# An antibody Fv against an XRE-family helix-turn-helix domain

The target is the XRE-family helix-turn-helix domain of a DNA-binding transcriptional regulator from Pedobacter hartonius: MNIVGHNIKKLRQKMEWNQAEVAKRLEISIPAYSKIETGITEIGLTRLFQIAQLFEVSPADILLEEQDHPEVISSDEIIRLQEELRIKDDEVIKLQQKAIELYEELVRK

The starting Fv, numbered sequentially along each chain, is: VH: EVQLVQSGAEVKKPGSSVKVSCKASGYTFDDHNIHWVRQAPGQGLEWIGYIYPYDGSTKYAQKFQGRVTLTSDKSTSTAYMELSSLRSEDTAVYYCARRSDDTPGFAVWGQGTTVTVSS VL: DIQMTQSPSSLSASVGDRVTITCRASEHISDDLSWYQQKPGKVPKLLIYNADSLAEGVPSRFSGSGSGTDFTLTISSLQPEDVATYYCQHKKYPPRTFGQGTRLEIK

Predicted starting complex, target first:
Amino acid sequence: MNIVGHNIKKLRQKMEWNQAEVAKRLEISIPAYSKIETGITEIGLTRLFQIAQLFEVSPADILLEEQDHPEVISSDEIIRLQEELRIKDDEVIKLQQKAIELYEELVRK
Amino acid sequence: EVQLVQSGAEVKKPGSSVKVSCKASGYTFDDHNIHWVRQAPGQGLEWIGYIYPYDGSTKYAQKFQGRVTLTSDKSTSTAYMELSSLRSEDTAVYYCARRSDDTPGFAVWGQGTTVTVSS
Amino acid sequence: DIQMTQSPSSLSASVGDRVTITCRASEHISDDLSWYQQKPGKVPKLLIYNADSLAEGVPSRFSGSGSGTDFTLTISSLQPEDVATYYCQHKKYPPRTFGQGTRLEIK
């Protein structure tokens, strides 16, 4: 559930560090660090930047589901996705209208 | 309980490719890098590279850059090393290895795969 | 890349002797060094990690020391089963290079 804690854990595992090694470098206790990875403790911006610097990544790598988005979305792709979204919204509206019509037919009978 | 089991011996001709497998068990495959090390007959250990199965990222020693490809298959918990454009100097035992959870360094090794490159 | 140079490349010693093998890194690696033992026909076995910590199951006659660039593996009293080749390896950053090995024999 907690994307930030999960991403931090995966960065640690890639570095082949245990929790004690990260806790030492962040100057916090091992239990405090463990709570960051499990999502029990939410981190602030200062801590986010410290962790990003420690692992030599951007804060976005910690905040985002990088594994689910392997490519960069271009301006043209954004425009295309916006149009596709608009089309789907129209479809939802049409289906909702049809459902209302069908419901009204059942009630008259 | 943690085990790395490698594919069997291979005999290859120069210029061909070889793909060695390393099946992992006893732990969560995504959580640990798999390292590859080789040892030519009568020679020392030579680090080839690693793969991190969670995201597929790899790192290779400069000597192997361009000829080695490390991949993994999460569904079978198996890592693969492919070495292309084989030469007689590539004749070696190829190992996969990983660190243990508590101990830095390679505490877990596969049994080794002998690759022989000969005409 | 960090180069690891072991010395000597081979040596012979008698049972009971104190044996010393050295490893020098081409740049500072703190205590990010491991030692491995490889007996003939066997896979390598981790002996020492973090320069001076014994891996599980390793006899207490093995010890490691050093920091920075110069490291030492010591066998306090050589036993017949210690015939092997010994390798150092750094873990500071990839490539995680090995030393060229030190072959140890009994006189």

The site runs from a helical stretch of the target bearing His6, Lys10, Gln13 and Lys14 into a loop of Glu16, Trp17 and Asn18, with Glu21 and Glu66 nearby. All structures and binding effects here come from computation, not measurement.

Binder residues are labelled VH or VL; unlabelled residues belong to the target. Each variant is compared with its parent, the best design so far.

## The helix face and the surrounding loops

Variant 1 is VH Asn33→Phe + Tyr52→Phe. In CDR-H1, VH Asn33 hydrogen-bonds to Glu16 and the Lys14 backbone. In CDR-H2, VH Tyr52 lies against Lys10, Gln13 and Lys14, hydrogen-bonding to Gln13 and the Lys10 backbone. Owing to these replacements, the complex is predicted to weaken greatly. No reliable pose emerges, and the parent stays. Both changes remove polar groups, so this variant alone cannot tell us which matters.

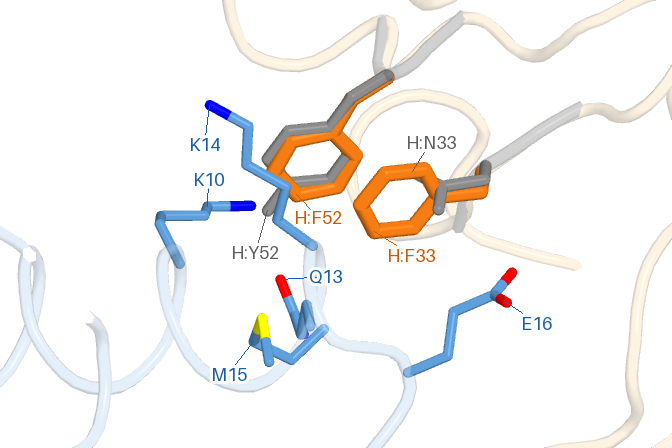
VH Asn33→Phe + Tyr52→Phe overlaid on the parent's pose near Lys10, Gln13, Lys14 and Glu16, with old side chains gray, new ones orange and target residues blue. The close-ups each come from a single predicted structure, whose polar contacts are dashed; some don't hold up in repeat predictions, and the text doesn't count them.

Variant 2, VH Tyr52→Phe + Thr103→Asn, pairs the same hydroxyl removal with a change at a CDR-H3 threonine that makes no steady contact. Relative to the parent, the predicted association is much stronger, and both replacements carry forward. VH Phe52 keeps the ring's packing, VH Asn103 makes no steady contact, and the VH Asp30 backbone gains a hydrogen bond to Lys10. The hydroxyl seems dispensable, though neither replacement can take sole credit.

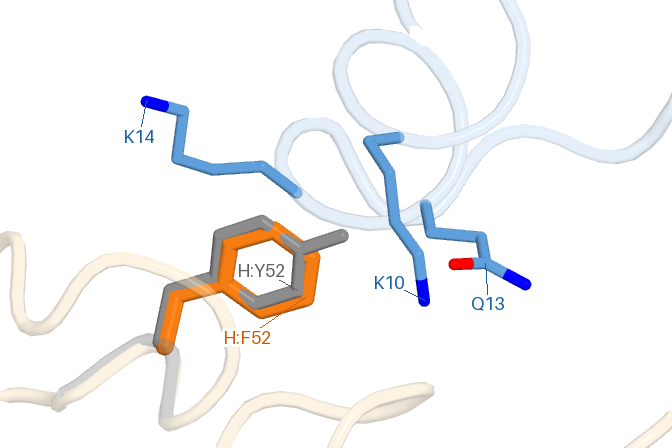
VH Tyr52→Phe beside Lys10, Gln13 and Lys14, with the parent overlaid on the variant's pose.

Variant 3, VL Lys92→Gln + Tyr93→Gly, changes CDR-L3 residues that have no lasting contact with the target. Carrying them, the modelled complex appears about as stable as the parent, which we keep. The new residues make no steady contact either, so these side chains probably contribute little.

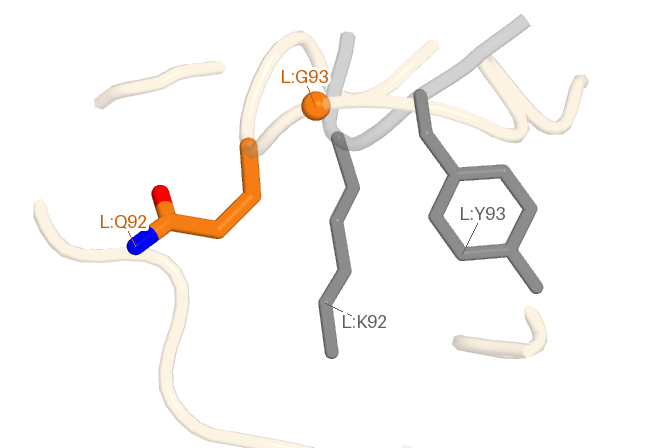
VL Lys92→Gln + Tyr93→Gly, with no target residue close enough to draw.

Variant 4 is VH Asn33→Ser + Asp102→Gln. The asparagine bridges Lys14 and Glu16, while the CDR-H3 aspartate only grazes Asn18. Owing to this pair, predicted binding weakens sharply, and the parent stands. VH Ser33 still touches Glu16 but makes neither hydrogen bond, and VH Gln102 finds no steady partner. The VH Asp30 bond to Lys10 and VH Tyr54 packing on His6 also disappear. Serine may be too short to bridge, although the other replacement could contribute.

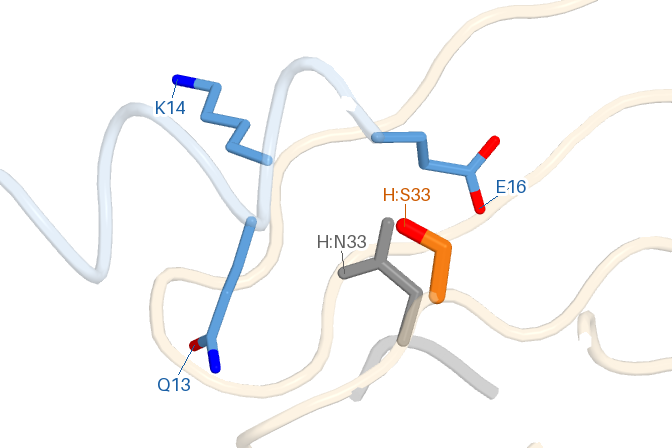
VH Asn33→Ser near Gln13, Lys14 and Glu16.

Variant 5, VH Phe52→Leu, replaces the ring resting on Lys10, Gln13 and Lys14. Relative to the parent, the computed association is far weaker, so the ring stays. The variant has no dependable pose. Hydrophobicity alone seems insufficient: a flat ring probably covers the methylene groups of these long side chains better than branched leucine does.

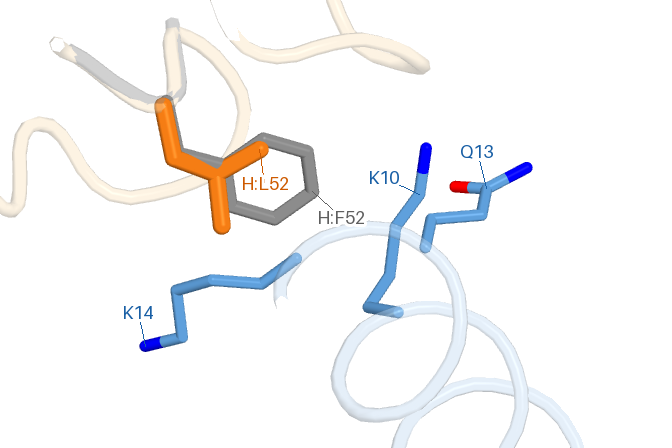
VH Phe52→Leu overlaid on the parent's pose beside Lys10, Gln13 and Lys14.

Variant 6 is VH Asn33→Phe alone, replacing the amide that bonds to Lys14 and Glu16. Carrying it, the modelled complex appears far less stable and is set aside. No convincing pose is found. Phenylalanine cannot make those hydrogen bonds and may crowd the site, which could by itself explain variant 1.

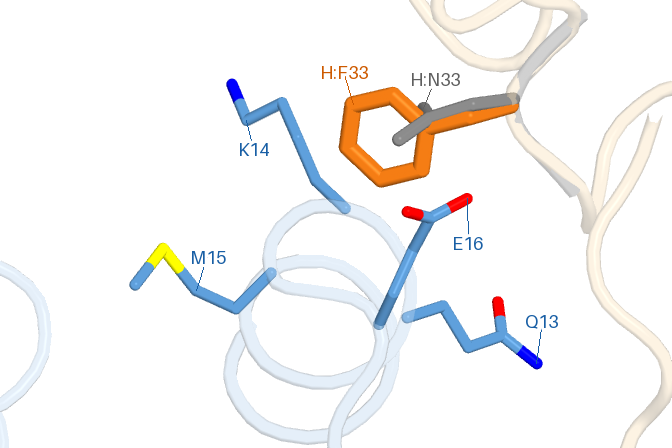
VH Asn33→Phe overlaid on the parent's pose near Lys14, Met15 and Glu16.

Variant 7 combines VH Asp31→Thr + Phe52→Leu. The CDR-H1 aspartate forms a salt bridge with Lys10 and touches Gln13, both of which the ring also contacts. Owing to these changes, the complex is expected to weaken greatly, and the parent remains. The pose is again uncertain. Since the leucine does this alone, we cannot judge the value of the salt bridge.

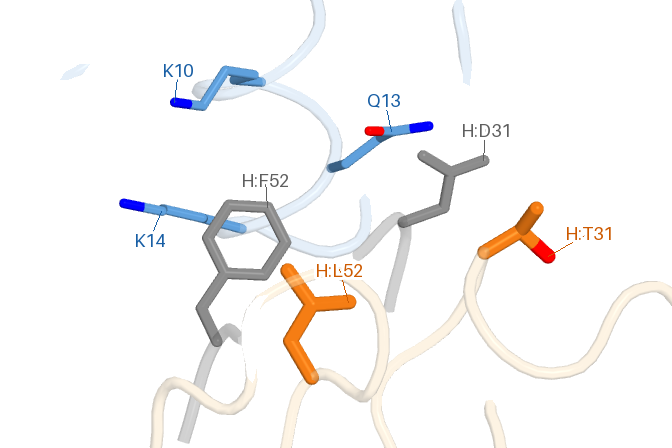
VH Asp31→Thr + Phe52→Leu near Lys10, Gln13 and Lys14.

## Around Glu16 and the CDR-H2 aromatics

Variant 8 is VH Arg99→Leu + Pro104→Ser, both in CDR-H3. The arginine lies against Glu16 and hydrogen-bonds to its backbone; the proline just brushes it. Relative to the parent, the predicted association strengthens, making this the new parent. VH Leu99 keeps the packing, and VH Ser104 has no steady contact. VH Asn103 now touches Glu16 and hydrogen-bonds to the backbones of Glu16 and Trp17. A smaller side chain, a more flexible loop, or both may let it settle there.

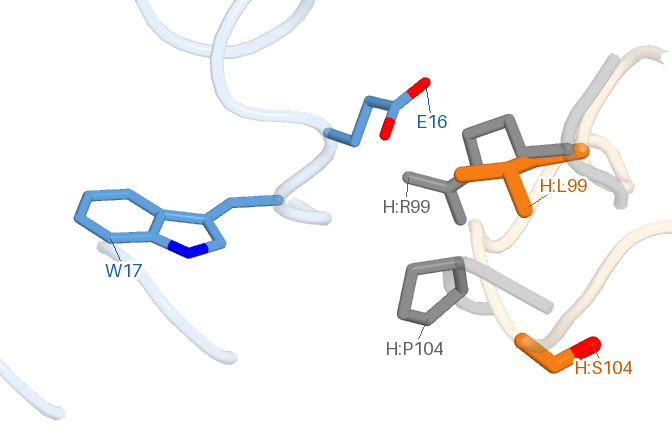
VH Arg99→Leu + Pro104→Ser beside Glu16 and Trp17.

Variant 9, VH Phe52→Asp + Tyr54→Val, removes the ring over Lys10, Gln13 and Lys14, together with a tyrosine that hydrogen-bonds to His6 and contacts His6, Lys10 and Glu66. Carrying both, the modelled complex appears much less stable, and we keep the parent. No trustworthy pose results. An acid near lysines sounds attractive, but it apparently cannot make up for the lost aromatic surfaces.

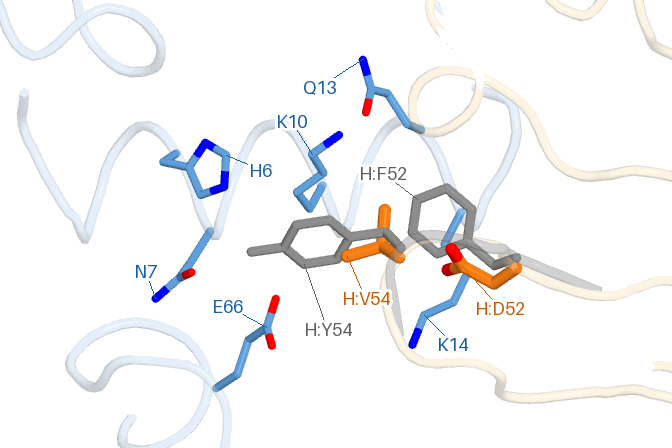
VH Phe52→Asp + Tyr54→Val overlaid on the parent's pose near His6, Lys10, Gln13, Lys14 and Glu66.

Variant 10 is VH Tyr50→Val + VL Arg96→Val. The CDR-H2 tyrosine scarcely reaches Lys14, while the CDR-L3 arginine forms a salt bridge with Glu16. Owing to the pair, predicted binding weakens, and neither is kept. The valines make no steady contact. VH His35 gains packing on Glu16, but VH Tyr54 loses its packing on His6, and VL Asp32 comes near the like-charged Glu21. The missing salt bridge is one possible cause among several.

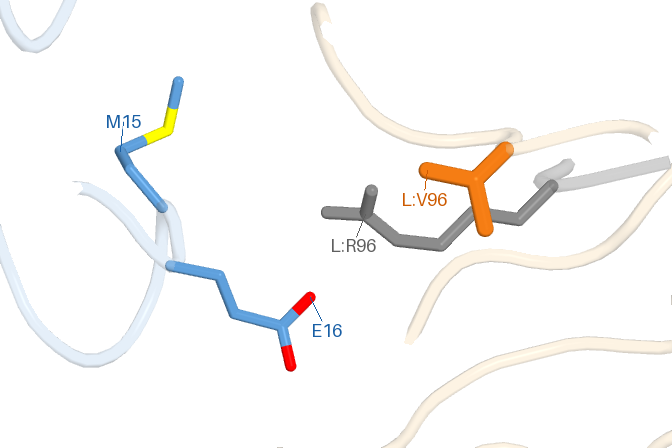
VL Arg96→Val near Met15 and Glu16.

## CDR-H3, the target loop and neighbouring positions

Variant 11, VH Asn103→Arg + VL Arg96→Leu, changes the residue bonded to the Glu16 and Trp17 backbones and the salt-bridge partner of Glu16. Relative to the parent, the computed association is essentially unaltered, so the parent stays. VH Arg103 lies against Glu16 and Trp17 but approaches the positive Arg12. VL Leu96 makes no steady contact, and VH His35 gains packing on Glu16. Either new packing offsets the losses, or the salt bridge matters less than variant 10 suggests.

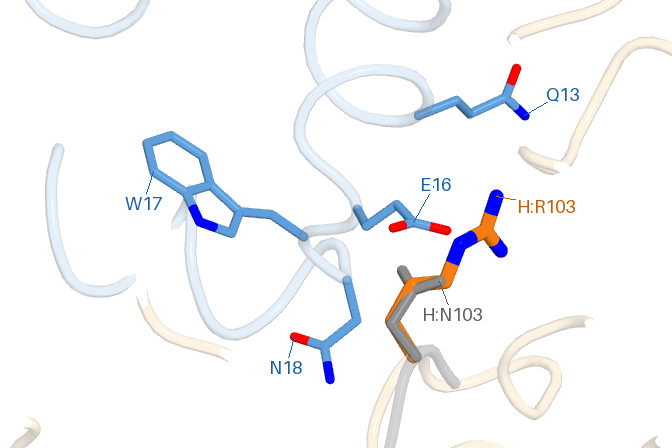
VH Asn103→Arg beside Gln13, Glu16, Trp17 and Asn18.

Variant 12, VH Asp102→Tyr, replaces the aspartate that lightly touches Asn18. Carrying it, the modelled complex appears more stable, and it becomes the parent. The tyrosine hydrogen-bonds to Gln13 and spreads across Gln13, Glu16, Trp17 and Asn18. VH Asn103 trades its earlier contacts for a set that includes a backbone-to-backbone bond with Glu16 and packing on Trp17, and VH His35 gains packing on Glu16. A broad ring with a polar tip probably fills space that aspartate leaves unused.

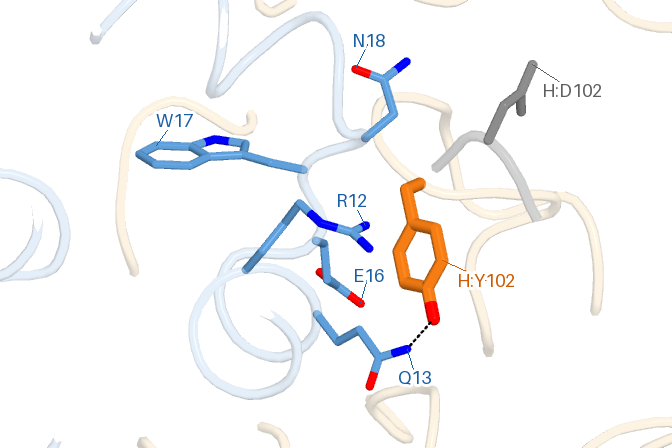
VH Asp102→Tyr beside Arg12, Gln13, Glu16, Trp17 and Asn18.

Variant 13 is VH Leu99→Glu + Asn103→Asp. The leucine rests on Glu16. The asparagine now touches Trp17 and Asn18 and hydrogen-bonds to Glu21 and the backbones of Glu16 and Asn18. Owing to these replacements, the complex is predicted to weaken severely, and both are dropped. No credible pose appears. Acids placed beside Glu16 and Glu21 are likely repelled, and aspartate also lacks the amide's hydrogen-bond donor.

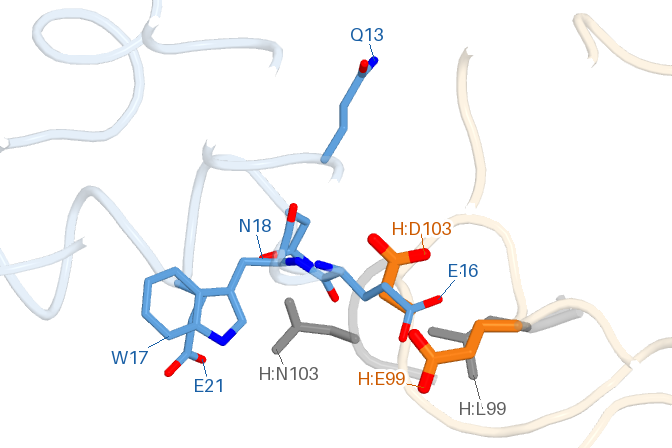
VH Leu99→Glu + Asn103→Asp overlaid on the parent's pose near Glu16, Trp17, Asn18 and Glu21.

Variant 14, VH Leu99→Phe + Tyr102→Arg, changes the leucine on Glu16 and the ring spanning Gln13 and the target loop. Relative to the parent, the predicted association is far weaker, so the parent holds. The pose shifts: VH Phe99 still touches Glu16, but VH Arg102 has no steady contact, and VH Asn103 loses its hold on Trp17 and the loop backbone. VL Arg96 gains a bond to the Met15 backbone, while VL Asp32 nears Glu21. Loss of the tyrosine, extra bulk at VH 99, or both may dislodge CDR-H3.

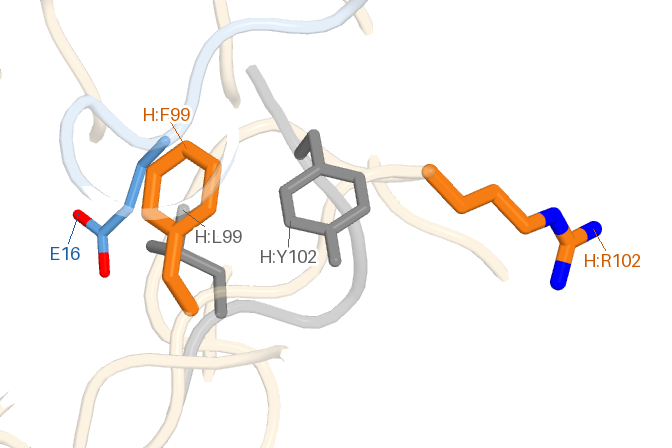
VH Leu99→Phe + Tyr102→Arg near Glu16, with the parent overlaid on the variant's pose.

Variant 15 is VH His35→Tyr + Tyr50→Met. The CDR-H1 histidine hydrogen-bonds to Glu16 and presses against it; the tyrosine grazes Lys14. Carrying these changes, the modelled complex appears far less stable, and neither is adopted. VH Tyr35 hardly reaches Glu16, VH Met50 only brushes Lys14, and VH Asn103 loses contacts with Trp17 and Asn18. The larger ring may be unable to aim a donor at Glu16, though the methionine could share responsibility.

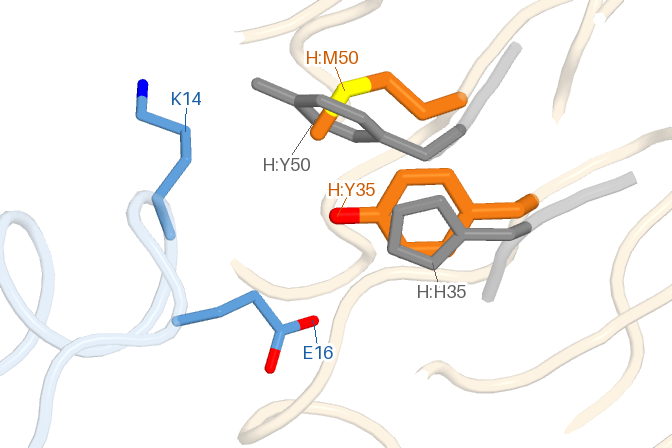
VH His35→Tyr + Tyr50→Met near Lys14 and Glu16.

## What the target asks of a binder

The best design is variant 12, carrying VH Tyr52→Phe + Arg99→Leu + Asp102→Tyr + Thr103→Asn + Pro104→Ser. It has a confidently modelled interface and is predicted to bind much more strongly than the starting Fv.

Its sequence is: VH: EVQLVQSGAEVKKPGSSVKVSCKASGYTFDDHNIHWVRQAPGQGLEWIGYIFPYDGSTKYAQKFQGRVTLTSDKSTSTAYMELSSLRSEDTAVYYCARLSDYNSGFAVWGQGTTVTVSS VL: DIQMTQSPSSLSASVGDRVTITCRASEHISDDLSWYQQKPGKVPKLLIYNADSLAEGVPSRFSGSGSGTDFTLTISSLQPEDVATYYCQHKKYPPRTFGQGTRLEIK

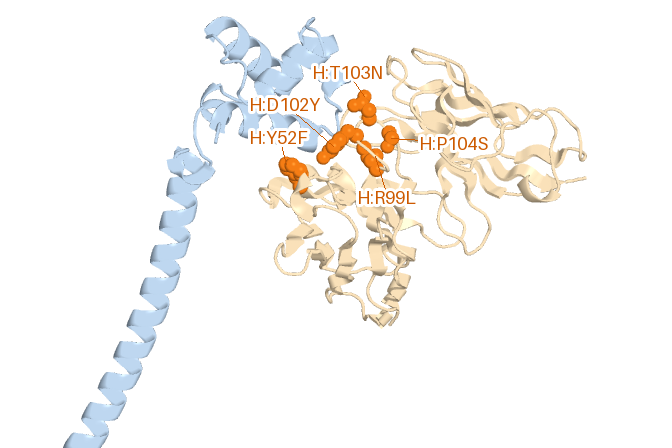
The whole final complex, with the target pale blue, the binder pale orange and side chains that differ from the start as orange spheres.

On the helix, the predictions favor an aromatic ring at VH 52 over Lys10, Gln13 and Lys14, with no need for a hydroxyl. Around it, VH Tyr54 engages His6, VH Asp31 pairs with Lys10, and VH Asp55 and Ser57 hold Lys14, although their individual contributions remain unknown.

At Glu16, the predictions favor compact hydrogen-bond donors, VH Asn33 and His35, with leucine packing from VH 99. VL Arg96 adds a salt bridge that may be replaceable. Along the target loop, they favor tyrosine at VH 102, the only gain traced to a single replacement, and asparagine at VH 103.

They argue against bulk or lost hydrogen bonds at VH 33, a non-aromatic residue at VH 52, and new acids facing Glu16 and Glu21. Variants that replace VH His35 or Tyr102 also fare poorly, though only paired changes test them. VL 92 and 93 appear to tolerate change.